Shaping a minibinder against an SRPBCC family protein

The binder covers a largely nonpolar surface on its target, an SRPBCC family protein from Actinomycetes: a helical stretch rich in proline and branched side chains, with neighbouring strands and loops.

Target sequence: MVTRISATGPAPASTAWSRYVTREAWPTWAPHIRRVRPEGEIRPGDRGVVLGPLVSFVPYTILERDDALRRWSWWVGVGPVGVRLDHGVDEGPEGTTAWADVHLPAPVVAIYRPLAGSALRRLVGG

Starting binder, 77 residues: MVEEVVKELKKSPLFKDVSVETLRKGVKEFAEAMMQSPIALMKFRSLAESLSASKDPDMQEMGRLFMKLAEGVEASQ

Predicted structure:
């Protein structure tokens, strides 16, 4: 079961893509992220942690990155316990669209949609 | 607990486009998962607290709503 969240905005597609793949940039558009480890651009096979507020942290593994298509994916969690997310950036006449395909049922995703939507709007914002 | 949280979520503009039935299913599934994982609930509560401290009014409202959800799960245990 996969549910998409998306936002369209005025940022150039190359800028939105850079914000997605540059871990230092994640706190600037994702309000729930304080830090990301390790630093640098994501690479397939990378393992790390997303550090939230207080003592919360979430381990992850980067799965794929395709710069030609502007797609990347990751597993957020450890081993078999976690969530797969697929991301992309598309150009269109109305602007740049960034999206997240969340591998969870739509009712559960609906709880997070306002947070995720706000983050994606910042990702594609000017 | 589920119905009380759903009522609060549906009153908010943040969830205006989500049906009551979808919210009920989402809250129920969320609560069931959080009852199975005290660590996940703690992380969610921490997220709710951080959002509540935000200067962005929409993030503050979402933090408030997420806190009500977390408190509902905690009270059900």

No experiment stands behind these structures or outcomes; all are predictions. Each step mutates the incumbent, the best binder so far, and is compared with it.

1. Problem: What do E to M at position 29 and E to K at position 32 do to affinity? Solution: They raise predicted affinity, and both carry forward. In binder helix 2, M29 keeps the glutamate's contact with target V108 and adds P105. Methionine probably suits this nonpolar patch better, though a contribution from position 32, which has no steady contact either way, cannot be excluded.

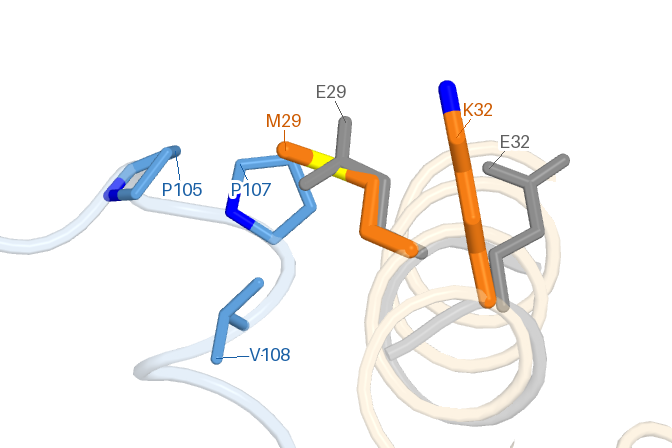
E to M at position 29 and E to K at position 32, old side chains gray and new orange, with target P105, P107 and V108 in blue. The close-ups each come from a single predicted structure, whose polar contacts are dashed; the description keeps to bonds found in a majority of the models.

2. Problem: Is binding tighter, looser or the same with F to Y at position 44 and L to Y at position 69? Solution: Far looser, as modelled. Binder F44 lies against target Y112, and binder L69 against target I111, but the variant cannot be placed reliably. Either larger tyrosine may crowd its surroundings.

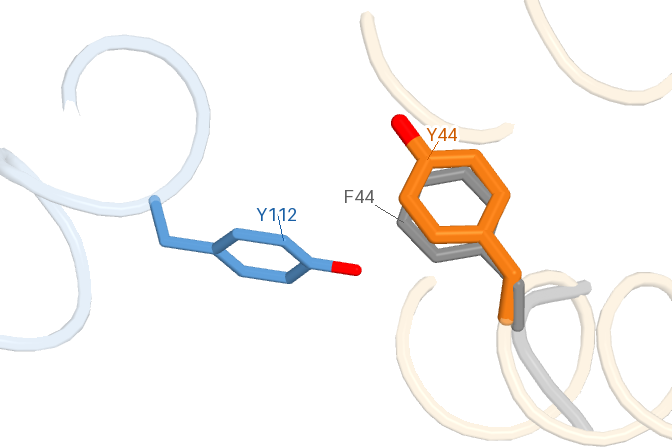
F to Y at position 44 near target Y112, laid onto the incumbent's pose.

3. Problem: What's the binding outcome of F to M at position 15? Solution: A large predicted reduction. Binder F15 reaches from a loop onto target I111 and P114; with methionine, no dependable complex emerges. This lone mutation suggests that a flexible chain cannot replace the flat ring.

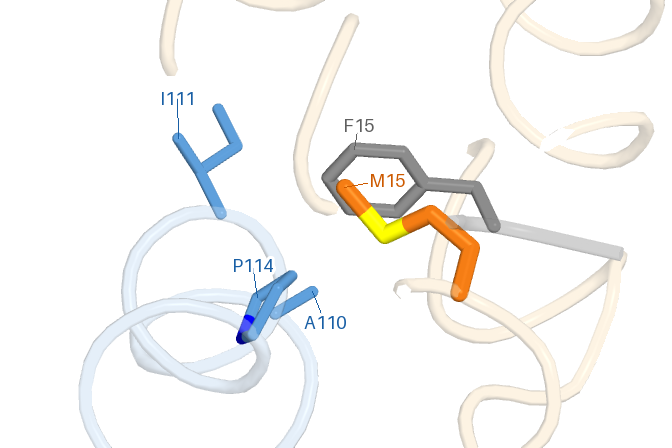
F to M at position 15, with target A110, I111 and P114.

4. Problem: How do M to D at position 59 and L to I at position 65 affect affinity? Solution: They lower computed affinity. Binder position 59 trades packing on target P31 and L115 for a hydrogen bond to S118 and a salt bridge with R122. These may not repay the lost packing, although other contacts also shift. Binder position 65 has no steady contact before or after.

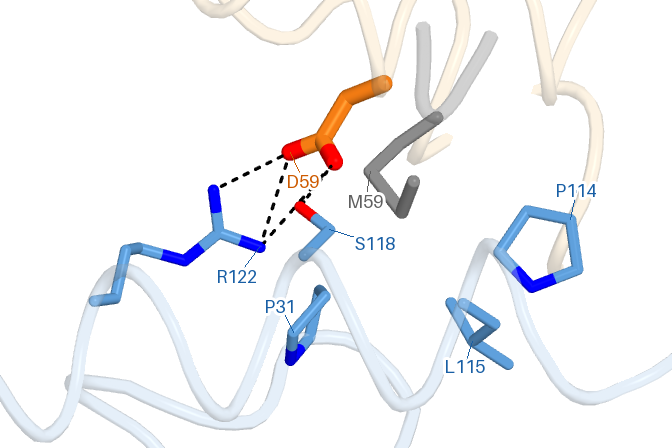
M to D at position 59, with target P31, L115, S118 and R122.

5. Problem: What's the verdict on K to H at position 43 and F to D at position 44? Solution: About the same predicted binding, so the incumbent stays. Binder position 43 exchanges a hydrogen bond to the backbone of target F57 for packing on V58, while position 44 leaves target Y112. New contacts elsewhere, with target V108 and L115, may compensate.

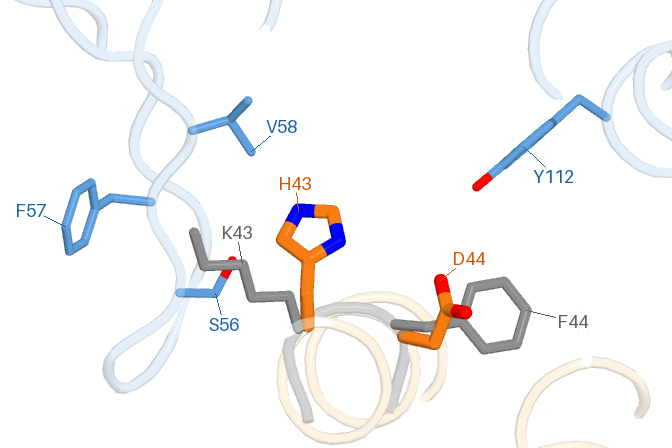
K to H at position 43 and F to D at position 44, with target F57, V58 and Y112.

6. Problem: What follows from L to S at position 14 and G to I at position 26? Solution: A large reduction in expected binding, with no reliable pose. Binder L14 rests on target P114, and binder G26 grazes target P107, V108 and I111. Isoleucine may not fit where glycine sits, and serine offers less nonpolar surface.

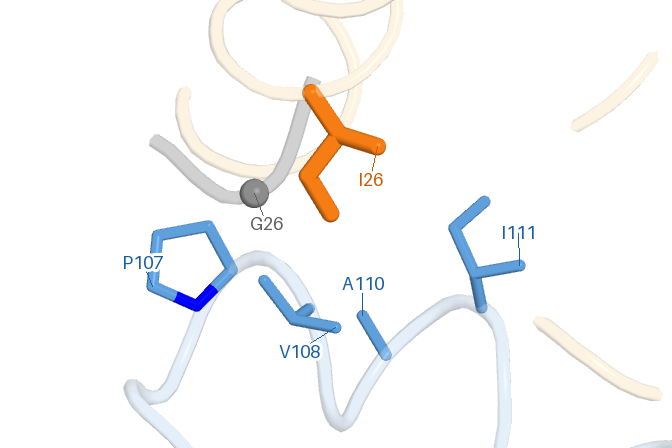
G to I at position 26, with target P107, V108 and I111.

7. Problem: What do F to Y at position 15 and F to I at position 30 do to affinity? Solution: They raise predicted affinity greatly, and both join the incumbent. Binder Y15 keeps the ring's packing on target I111 and P114 and adds a hydrogen bond to the I111 backbone. Binder position 30 extends from target Y112 to V108 and I111 as well. Either mutation could explain the gain.

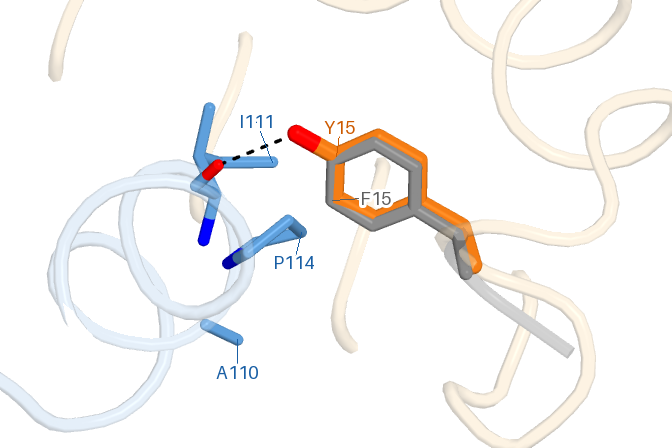
F to Y at position 15, with target A110, I111 and P114.

8. Problem: Is binding tighter, looser or the same with L to F at position 9 and M to P at position 62? Solution: Much the same, as computed; neither is kept. Binder F9 firms up a faint contact with target I111, while binder P62 gives up target Y112, P114 and L115. Gains and losses may cancel.

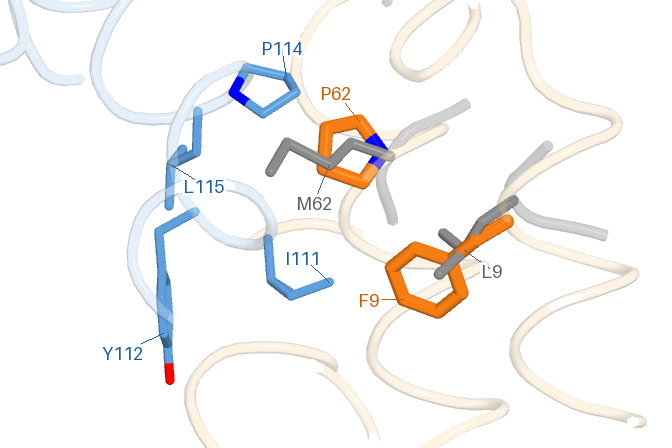
M to P at position 62 and L to F at position 9, with target I111, Y112, P114 and L115.

9. Problem: What's the binding outcome of I to V at position 30 and K to N at position 43? Solution: No meaningful predicted shift; the incumbent stands. Packing at binder position 30 on target V108, I111 and Y112 fades, and position 43 loses its hydrogen bond to target F57. A new one from binder S46 to target S56 may offset this.

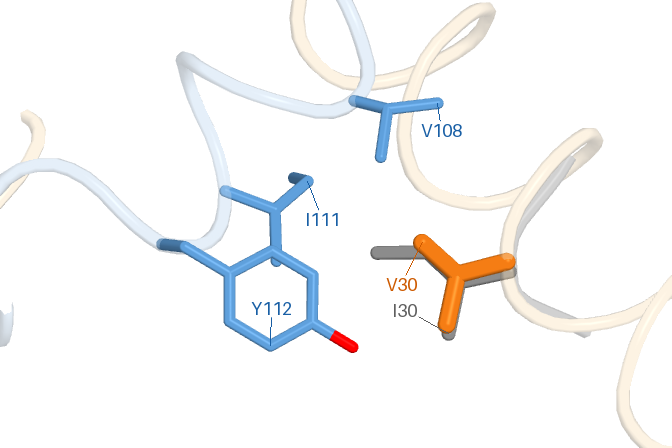
I to V at position 30, with target V108, I111 and Y112.

10. Problem: How do Y to E at position 15 and L to S at position 51 affect affinity? Solution: They lower modelled affinity sharply, leaving the pose uncertain. Binder Y15 covers target I111 and P114, whereas binder L51 only brushes target L115. Replacing the ring with a charge is the likelier cause, given step 3.

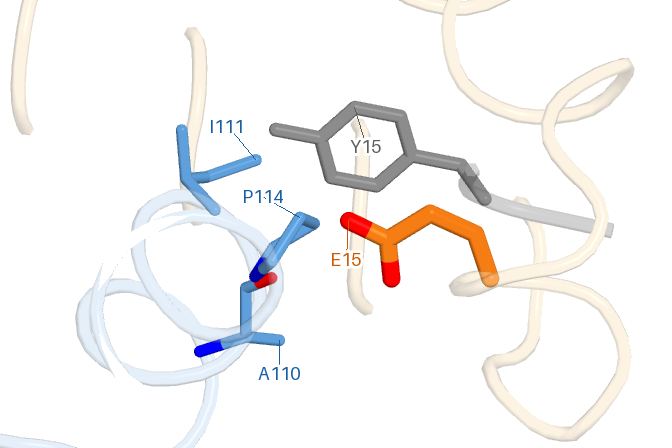
Y to E at position 15 near target I111 and P114, laid onto the incumbent's pose.

11. Problem: What's the verdict on M to V at position 62 and F to M at position 66? Solution: About the same predicted binding; neither carries forward. Packing by these helix 4 positions across target I111, Y112, P114 and L115 dwindles to light touches on P114 and Y112. Binder L51 settles onto target L115, perhaps compensating.

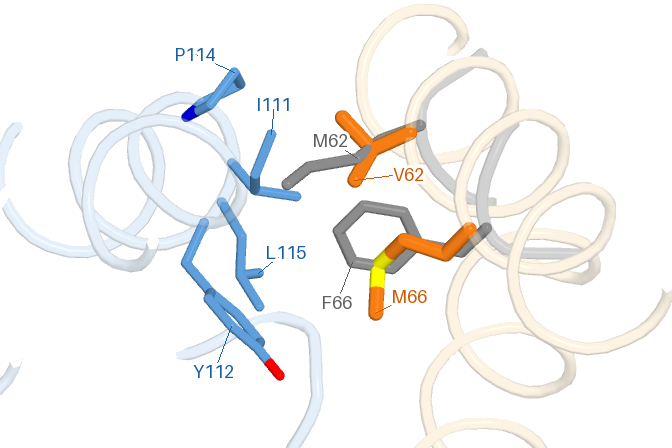
M to V at position 62 and F to M at position 66, with target I111, Y112, P114 and L115.

12. Problem: What follows from K to F at position 43? Solution: An improvement in predicted binding, and a new incumbent. Lysine's hydrogen bond to the target F57 backbone gives way to packing across target V58, P59, G77, V78 and V81. Although contacts shift elsewhere too, these nonpolar strand residues appear to favor a broad ring.

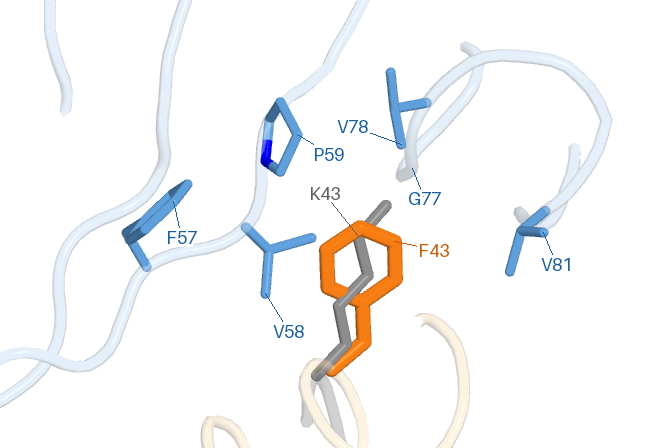
K to F at position 43 near target V58, P59, V78 and V81, with the old binder laid onto the new pose.

13. Problem: What do I to W at position 30 and L to I at position 47 do to affinity? Solution: They lower expected affinity. Binder W30 retains target V108 and I111 and adds a hydrogen bond to the V108 backbone, but binder I47 leaves target H32 and only skims L115. Tryptophan's bulk or the lost packing may outweigh the bond.

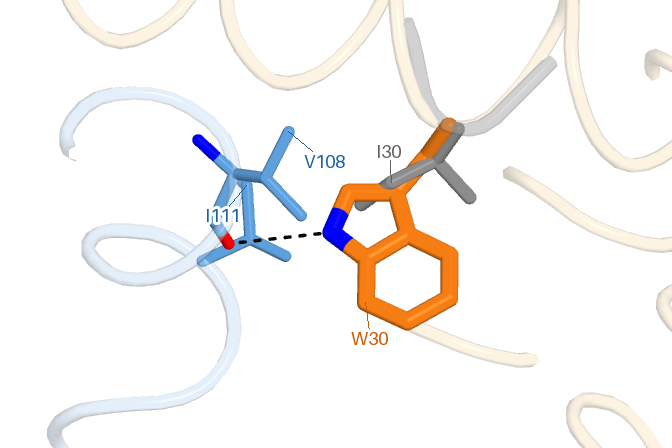
I to W at position 30, with target V108 and I111.

14. Problem: Is binding tighter, looser or the same with F to V at position 43? Solution: Looser, by prediction. Valine keeps target V58 but loses P59, G77, V78 and V81. Being nonpolar is apparently not enough here without the reach to span the strands.

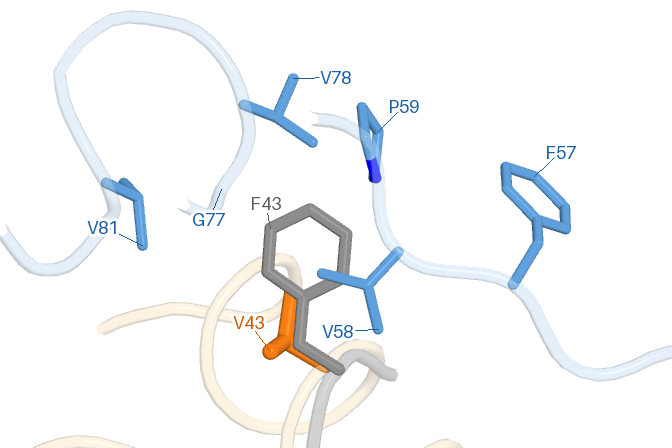
F to V at position 43, with target V58, P59, V78 and V81.

15. Problem: What's the binding outcome of I to A at position 39 and E to K at position 49? Solution: A large computed reduction. Alanine loses most of isoleucine's packing on target V81, and binder position 49 reverses charge, grazing target L54 instead of P53 and S56. These modest contact changes do not explain so large a drop.

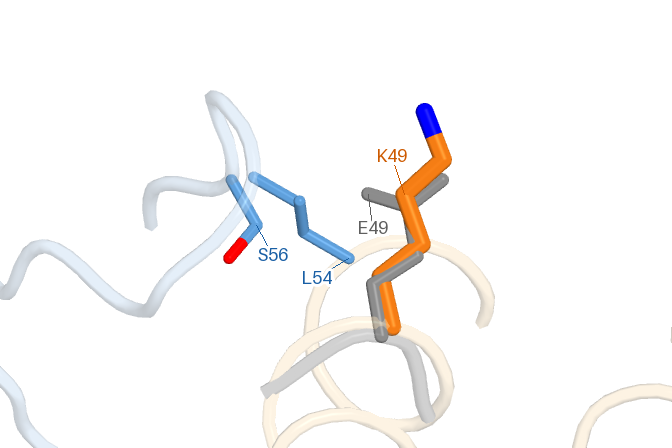
E to K at position 49, with target L54 and S56.

16. Problem: How do L to I at position 14 and A to R at position 40 affect affinity? Solution: They leave predicted affinity about unchanged and are not kept. Binder position 14 still meets target P114. Binder R40 lies against target V81, which alanine hardly reaches, but binder F43 loses that contact, suggesting an even trade.

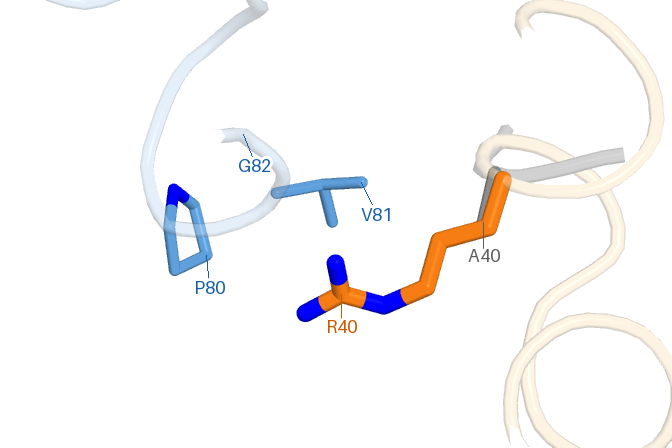
A to R at position 40, with target P80, V81 and G82.

17. Problem: What's the verdict on L to F at position 9 and Q to N at position 36? Solution: About the same modelled binding; the incumbent remains. Binder F9 again meets target I111 more fully than leucine, perhaps balanced by binder L14 leaving target P114. Neither amide at position 36 steadily touches the target.

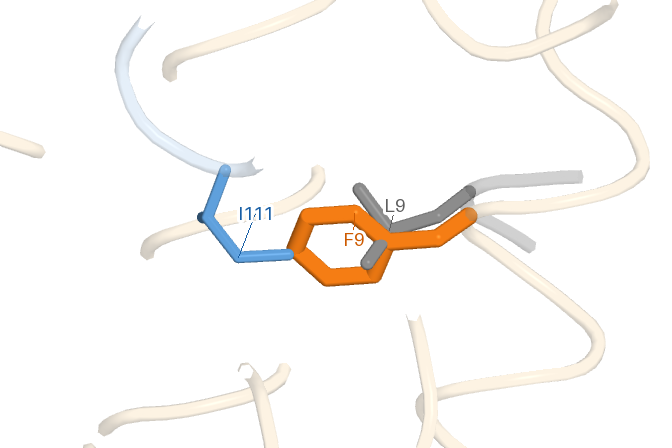
L to F at position 9, with target I111.

18. Problem: What follows from G to V at position 26 and S to R at position 50? Solution: A large reduction in predicted binding, with no trustworthy placement. Binder G26 sits by target P107, V108 and I111, and binder S50 against target H32. Both mutations add bulk where room may be scarce, echoing step 6.

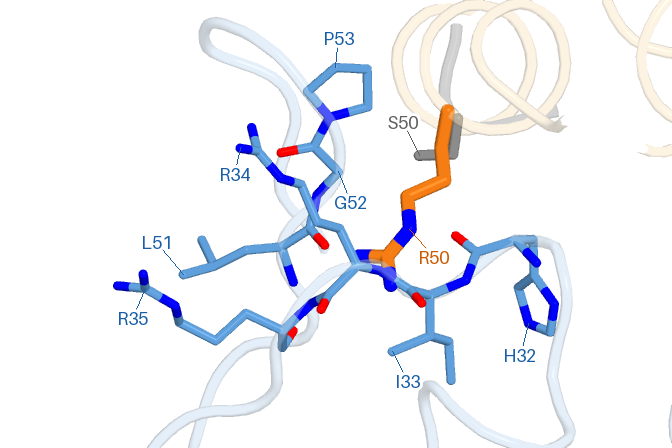
S to R at position 50 near target H32, G52 and P53, laid onto the incumbent's pose.

19. Problem: What do I to L at position 39 and M to Q at position 62 do to affinity? Solution: They leave computed affinity about unchanged and are not kept. Binder L39 holds target V81 and adds V78. Binder Q62 keeps target P114 and swaps packing on L115 for a hydrogen bond to its backbone. Both seem to be adequate stand-ins.

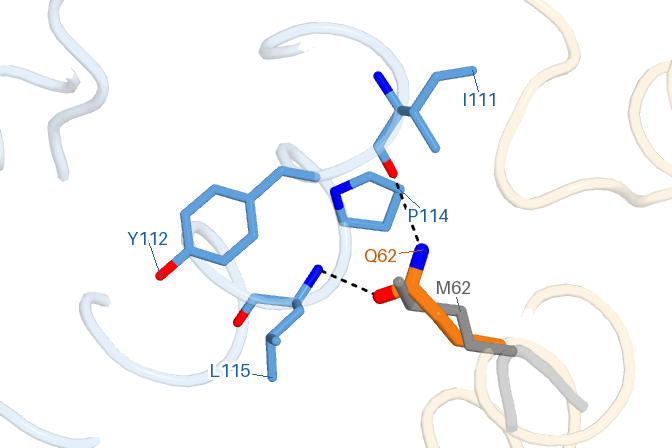
M to Q at position 62, with target P114 and L115.

The best design is the incumbent from step 12, predicted to bind far better than the start. It carries Y15, M29, I30, K32 and F43.

Final sequence: MVEEVVKELKKSPLYKDVSVETLRKGVKMIAKAMMQSPIALMFFRSLAESLSASKDPDMQEMGRLFMKLAEGVEASQ

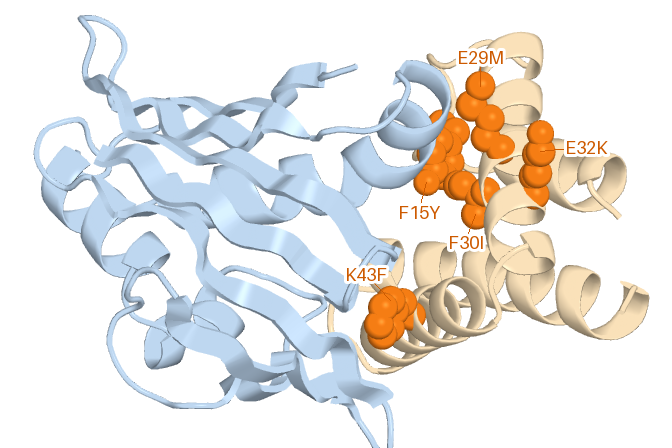
The final complex, target pale blue and binder pale orange, with side chains that differ from the start as orange spheres.

What does this target want? The predictions most clearly favor two aromatic binder residues: a ring at position 15 over target I111 and P114, where tyrosine can also bond to the backbone, and phenylalanine at position 43 across the strands. With less certainty, because the mutations come in pairs, they favor methionine at 29 and a branched aliphatic residue at 30 against target V108, isoleucine or leucine at 39 against target V81, leucine at 47 against target H32, and methionine at 59 against target P31 and L115. Binder position 62 appears tolerant.

The predictions disfavor losing the ring at 15 or shrinking the one at 43 to valine, and probably adding bulk at 26 or 50. New polar bonds alone do not assure a better design, so the safer course is to preserve close nonpolar packing.